The plasmid stabilization system protein of Flavobacterium columnare presents a site where aliphatic and aromatic side chains lie among acidic, basic and amide groups. A binder must cover the nonpolar surface without stranding polar atoms, which need new partners when they lose contact with water.

The target sequence was: MKNFKLVIKSNAQLDLKENINWYNQQKKGLGKTFYAYVKKKAKQLQNYPYSAENRYLDIRTAVIEKFPYMLHYIVDYNNKTIIILAVLHTSKNPDTHYIK

The starting binder, a nanobody, was: QVQLVESGGGLVQAGGSLRLSCAASGFTYDIYVAHWYRQAPGKEREWVAAILWDSGSTHYADSVKGRFTISRDNAKNTVYLQMNSLKPEDTAVYYCNVLAQAGPGRLRFYWGQGTQVTVSS

Modelled complex:
């Protein structure tokens, strides 16, 4: 199977920037380490798009090793693309509510 | 204020057609995916179809493939479900659902109130 393409939506790019900055404030260079693990997980998903748990309807969440963060993504099978929607702390989940 | 407003439901005989609409308003951030779900009395809510907002890629439950078509109009922020060759088993409340950005670093599913579809034999 050929690798899926990777798209990081603008919201997720902002998440990454914010998280990297936060980790650098905790310890010099820690943001770079965080980003390296994010990239490692993203590459794994390009090879195994359905390997992560389906948590919220069609969203999948993949744990980033060594850090309490997850990649929230969807799979566009028709275009062979992994679409990263957010990079969130494990304590955060998308809200679901029924509008009556 | 985000709202999803469904319309187009009603009573139809088996073999007939209906077109559902879901108008999305009040979104200041990106919509990522739109879905239709349905729930028949006494049953669990079931996924029907999805469309990826940017690419237009569509996905369907096996029970509706070839009969239902999901589409969207990005300019109007509206999702459609064209339902053909309707069967009594399609009787349900149909819900529009949207996955969207709700703020910086925040994803949210938004649900409409639903529209009743009744297919008589």
């Amino acid at each position: 199977m050929k690798n899926f393409k990777l798209v990081i939506k603008s919201n997720a790019q902002l998440d990454l920037k914010e998280n990297i900055n936060w980790y650098n404030q905790q310890k010099k260079g820690l943001g770079k380490t965080f980003y390296a693990y994010v990239k490692k997980k993203a590459k794994q998903l390009q090879n195994y798009p359905y390997s992560a748990e389906n948590r919220y309807l069609d969203i999948r969440t993949a744990v980033i090793e060594k850090f309490p963060y997850m990649l929230h993504y969807i799979v566009d099978y028709n275009n062979k693309t992994i679409i990263i929607l957010a990079v969130l702390h494990t304590s955060k989940n998308p809200d679901t509510h029924y509008i009556k | 204020q985000v709202q999803l407003v469904e319309s187009g439901g009603g009573l139809v005989q088996a073999g007939g057609s209906l077109r559902l609409s879901c108008a999305a308003s009040g979104f200041t951030y990106d919509i990522y995916v739109a879905h239709w779900y349905r729930q028949a009395p006494g049953k669990e809510r079931e996924w029907v179809a999805a469309i990826l907002w940017d690419s237009g890629s569509t996905h369907y439950a096996d029970s509706v493939k070839g009969r239902f078509t999901i589409s969207r109009d990005n300019a109007k922020n509206t999702v459609y479900l064209q339902m053909n060759s309707l069967k009594p088993e399609d009787t349900a409340v149909y819900y529009c659902n949207v996955l969207a950005q709700a703020g910086p670093g925040r994803l949210r599913f938004y649900w409409g109130q639903g529209t009743q579809v009744t297919v008589s034999s």

Residues are numbered sequentially along each chain, not by an antibody scheme. All structures and rankings here came from computational prediction, and none from an experiment. Each change was made to the best design so far, called the working design, and was kept only if it ranked better.

The first design carried V33I in CDR1, where the valine grazed target residues D58 and I74. It ranked worse. No reliable binding pose emerged, and such faint original contacts do not explain the cost of one extra carbon.

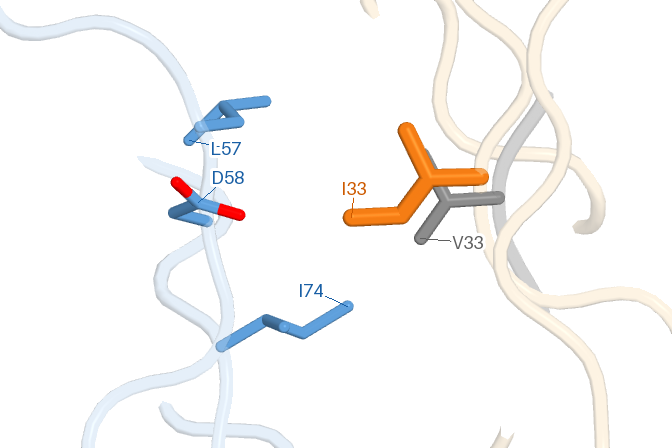
V33I is shown with the old side chain in gray, the new one in orange and target residues L57, D58 and I74 in blue. Throughout, dashed lines are the polar contacts of just the one model drawn; some don't hold up in repeat predictions, and the text doesn't count them.

In CDR2, S57E replaced a serine that hydrogen-bonded to target D76. Predicted affinity fell sharply, and the binder could not be placed with confidence. Glutamate is longer, lacks the hydroxyl donor and would bring negative charge toward an aspartate, any of which might have contributed.

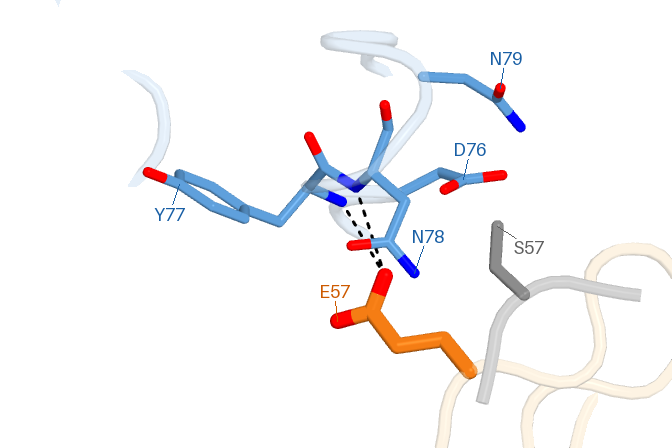
S57E is shown beside target D76, Y77, N78 and N79.

D54S, in the same loop, changed an aspartate that formed a salt bridge with target K9. The change was expected to hurt. The resulting pose was uncertain, but a neutral hydroxyl was probably a poor substitute for a carboxylate opposite lysine.

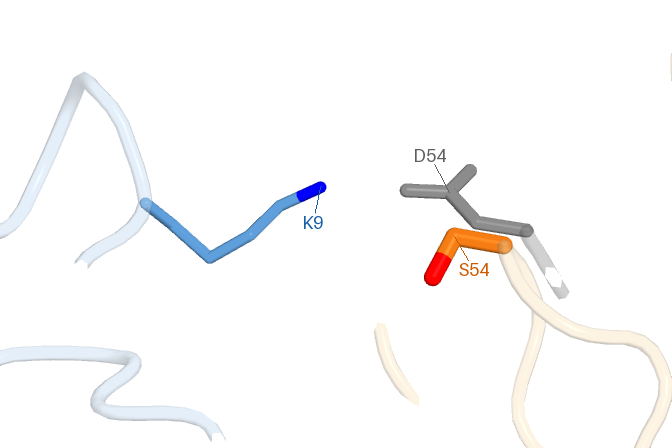
D54S is shown with target K9.

In CDR3, P104V replaced a proline that only brushed target N11. The ranking was essentially unchanged. Valine made glancing contact with target N11 and E18, apparently gaining little and losing little, and the proline stayed.

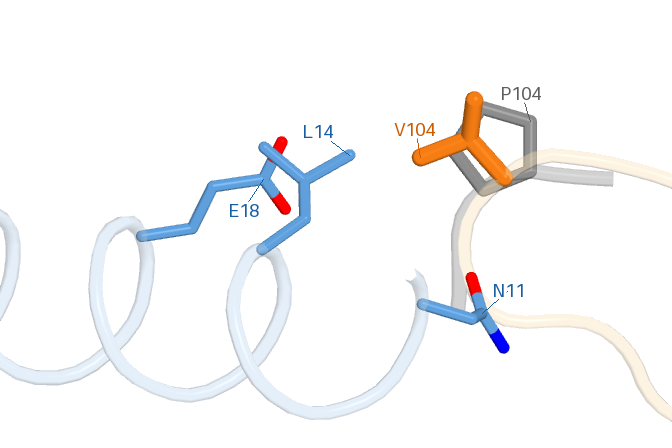
P104V appears near target N11, L14 and E18.

S57K put a positive charge in place of the serine bonded to target D76. This design ranked far worse and gave no dependable pose. Since both charges had now fared badly, the size and hydrogen-bond geometry of serine seemed more important than charge.

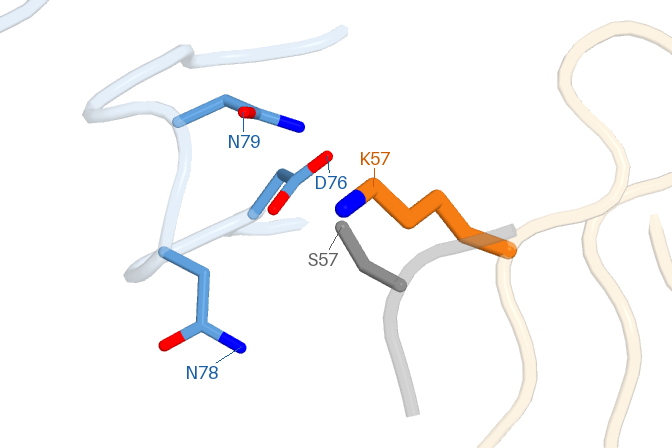
S57K appears with target D76, N78 and N79.

R106H changed a CDR3 arginine that formed a salt bridge with target D95. Predicted affinity held about level, and the change was not kept. Histidine lost the bridge and merely skimmed target N11. That ion pair may have been dispensable because binder R108 also paired with target D95.

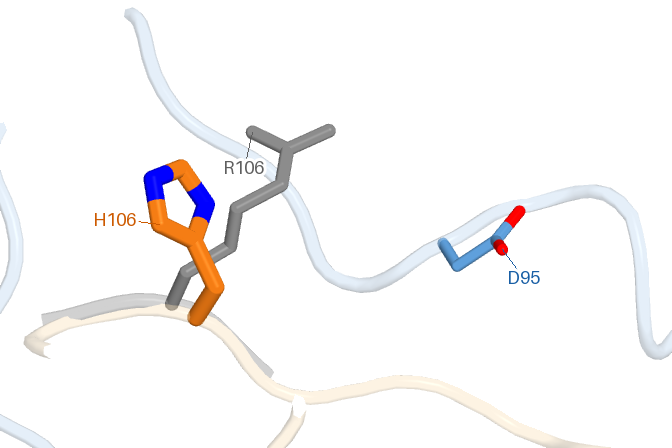
R106H is drawn with target D95.

Next door, L107Y replaced a leucine nestled against target L85, A86 and P94. Predicted affinity fell. The model offered no trustworthy pose, though a rigid ring with a polar tip may have fitted this nonpolar patch less well than leucine.

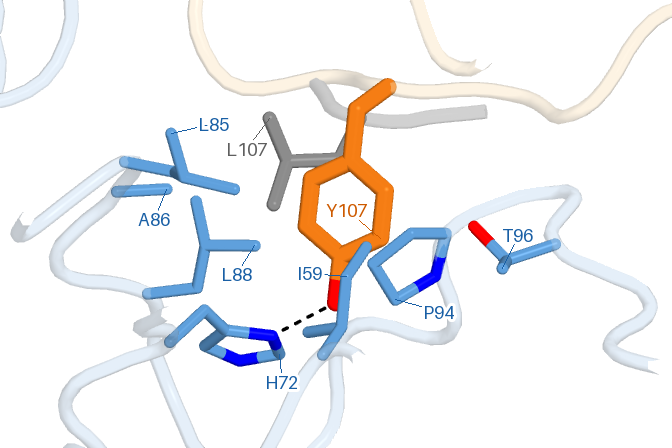
L107Y is shown among target I59, H72, L85, A86, L88, P94 and T96.

S57N exchanged the hydroxyl that bonded to target D76 for a neutral amide. It was expected to hurt greatly, and the binder's placement was uncertain. Asparagine can donate hydrogen bonds, so a donor alone seemed insufficient, and the side chain probably also had to be short.

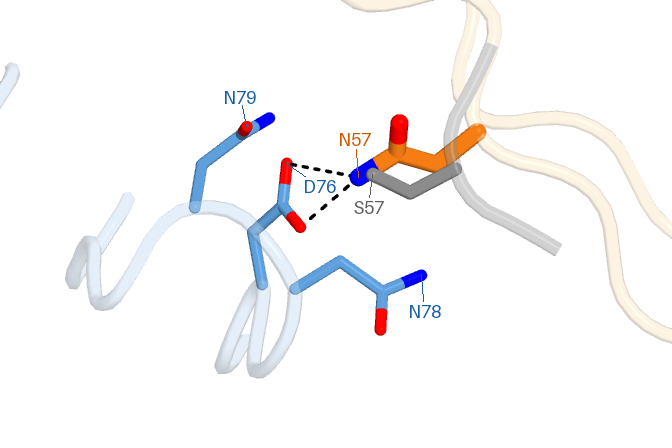
S57N is drawn beside target D76, N78 and N79.

P104R put a long, basic side chain where proline lightly touched target N11. It ranked better and became the working design. Arginine formed a salt bridge with E18 on a target helix, while elsewhere binder R45 gained a hydrogen bond to target Y98 and binder L52 met target I74. Because valine had made no clear difference, the gain likely reflected the reach and charge of arginine more than the removal of proline.

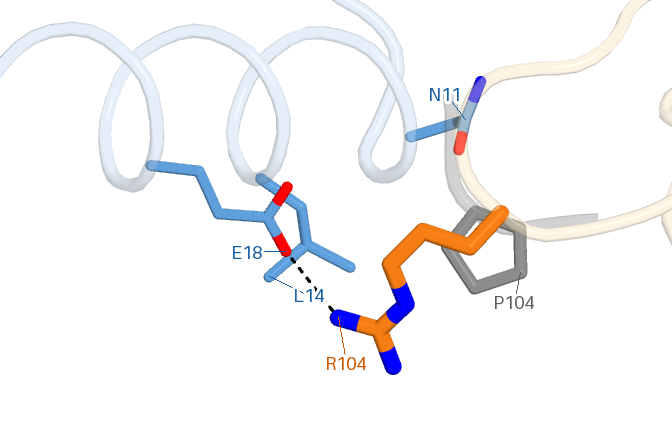
P104R is shown with target N11, L14 and E18.

On this background, H35F replaced a CDR1 histidine that lay against target D58 and hydrogen-bonded to it. The design ranked about the same and was set aside. The pose shifted, bringing phenylalanine against target L57 and I99, binder V33 against target L57, and binder L52 against target L57 and I83. Meanwhile binder Y37, L52 and S55 lost their respective contacts with target L57, I74 and D76, so gains and losses may have cancelled.

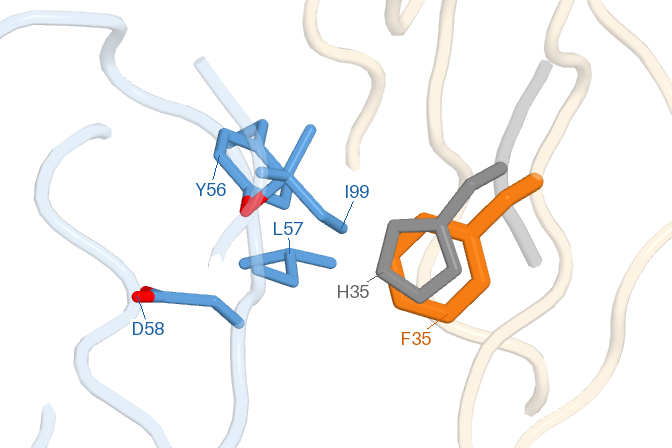
H35F appears among target Y56, L57, D58 and I99.

L107S changed the leucine that rested on target L85, A86 and P94 and now also shared a backbone hydrogen bond with target D95. Predicted affinity dropped steeply, leaving no credible pose. Serine was probably too small and polar to cover the patch. Together with the tyrosine result, this suggested a preference for a medium-sized aliphatic side chain.

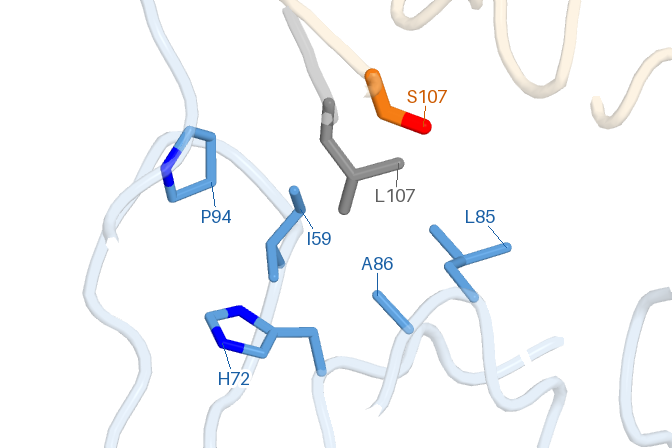
L107S is laid onto the earlier design's pose, with target I59, H72, L85, A86 and P94.

S57E was then made in the design carrying R104, where the serine hydrogen-bonded to both D76 and N78 of the target. It again ranked far worse, with an unreliable pose. The added salt bridge in CDR3 evidently could not offset a mismatch in CDR2.

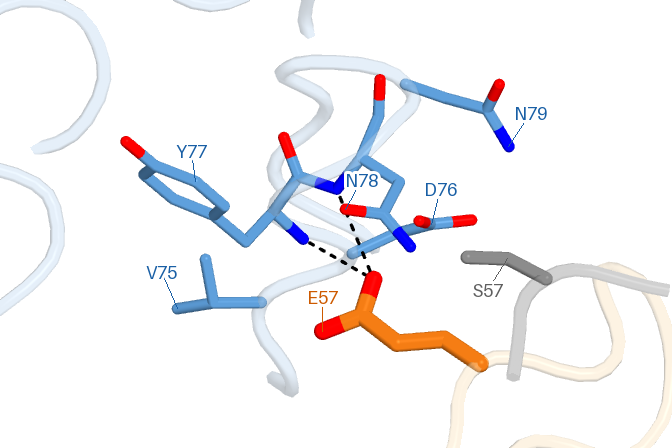
S57E is shown along the target segment from V75 to N79.

S57G removed the side chain that bonded to target D76 and N78 altogether. This design ranked worse, though by less than those with larger residues here. Glycine kept only a faint contact with target N78, and the contacts of binder R45 with target Y98 and binder L52 with target I74 disappeared. The series suggested that losing the hydroxyl was costly and that adding bulk cost more.

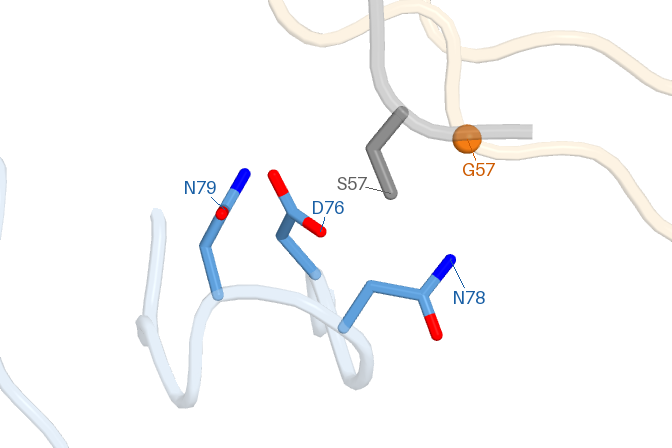
S57G appears beside target D76, N78 and N79.

F109Y added a hydroxyl to a CDR3 phenylalanine that lay against target Y56, L57, I59 and P94 and made backbone hydrogen bonds with target D95 and H97. Predicted affinity rose greatly, making P104R+F109Y the working design. Tyrosine hydrogen-bonded to the backbone of target I59 and packed against target I59 and Y98. Nearby, binder H35 left target D58 for the backbone of target Y56, binder V33 replaced binder Y37 against target L57, and binder W47 met target R55. The hydroxyl probably anchored the ring to a main-chain partner, although the surrounding rearrangement may also have contributed.

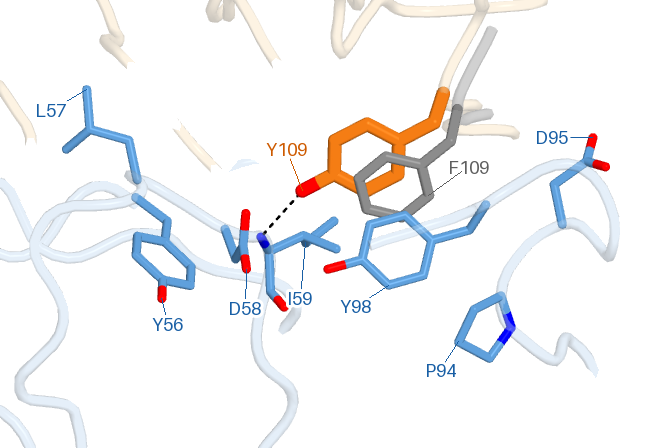
F109Y is shown among target Y56, L57, D58, I59, P94, D95 and Y98.

Y109V put a small, branched residue in place of the tyrosine that engaged target I59 and Y98. The design ranked far worse. Valine packed only against target L57, and the new contacts of binder V33, H35 and W47 were lost, although others formed with target D58, D76 and N78. Nonpolar character alone apparently could not replace the ring's reach and its hydroxyl.

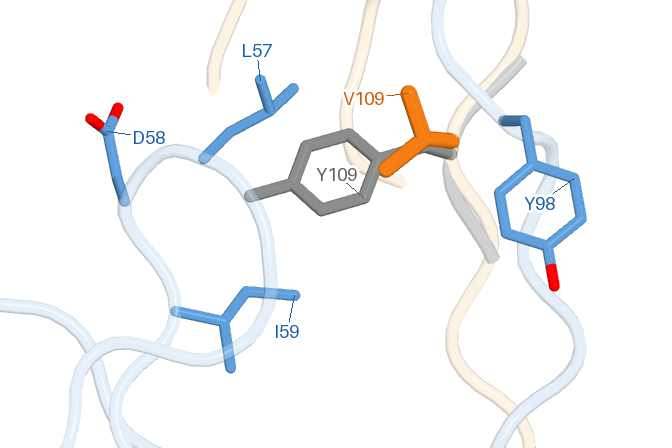
Y109V is drawn with target L57, D58, I59 and Y98.

Y109E substituted a carboxylate for the same tyrosine, with its bond to the target I59 backbone. This change was expected to hurt severely. Glutamate lay against target H97 instead, and binder R104 lost its packing with target L14, while binder Q101 gained a hydrogen bond to target N11. Like valine, glutamate offered neither an aromatic face nor a side-chain donor, which likely explained the loss.

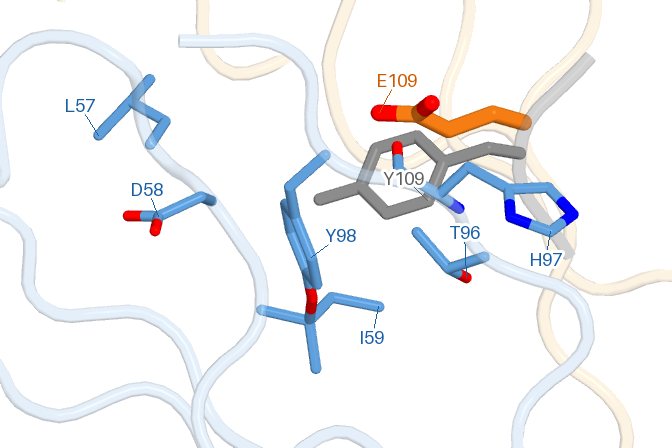
Y109E is drawn with target L57, D58, I59, T96, H97 and Y98.

The best design overall was P104R+F109Y, which ranked far better than the starting nanobody and had a confidently predicted interface.

Its sequence was: QVQLVESGGGLVQAGGSLRLSCAASGFTYDIYVAHWYRQAPGKEREWVAAILWDSGSTHYADSVKGRFTISRDNAKNTVYLQMNSLKPEDTAVYYCNVLAQAGRGRLRYYWGQGTQVTVSS

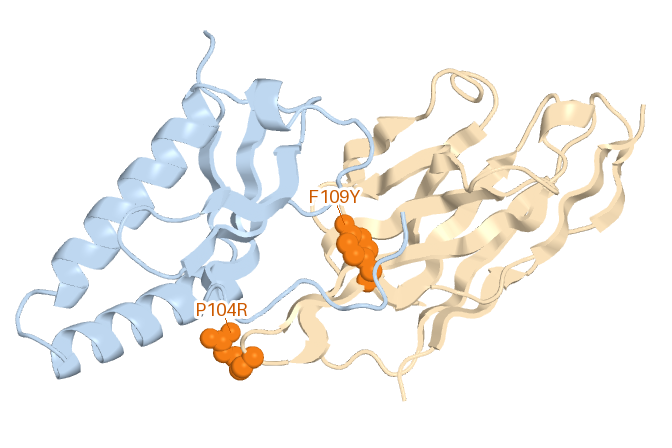
The whole final complex is shown with the target in pale blue, the binder in pale orange and the side chains from P104R+F109Y as orange spheres.

The predictions favored a binder that combined close nonpolar packing with precisely placed polar groups. In CDR3, this meant a tyrosine at 109 to pack against target I59 and Y98 while bonding to the backbone, and a leucine at 107 to cover target I59, H72, L85 and A86. It also meant a long, positive side chain at 104, where arginine paired with both target D15 and E18 in the final model. In CDR2, the predictions favored an aspartate at 54 opposite target K9 and a small hydroxyl-bearing serine at 57 beside target D76.

Binder positions 35 and 106 each tolerated the one substitution tried. The changes to avoid, by these predictions, were enlarging or removing the side chain at 57, replacing the leucine at 107 with tyrosine or serine, giving up the phenol at 109, neutralizing 54 and lengthening the valine at 33.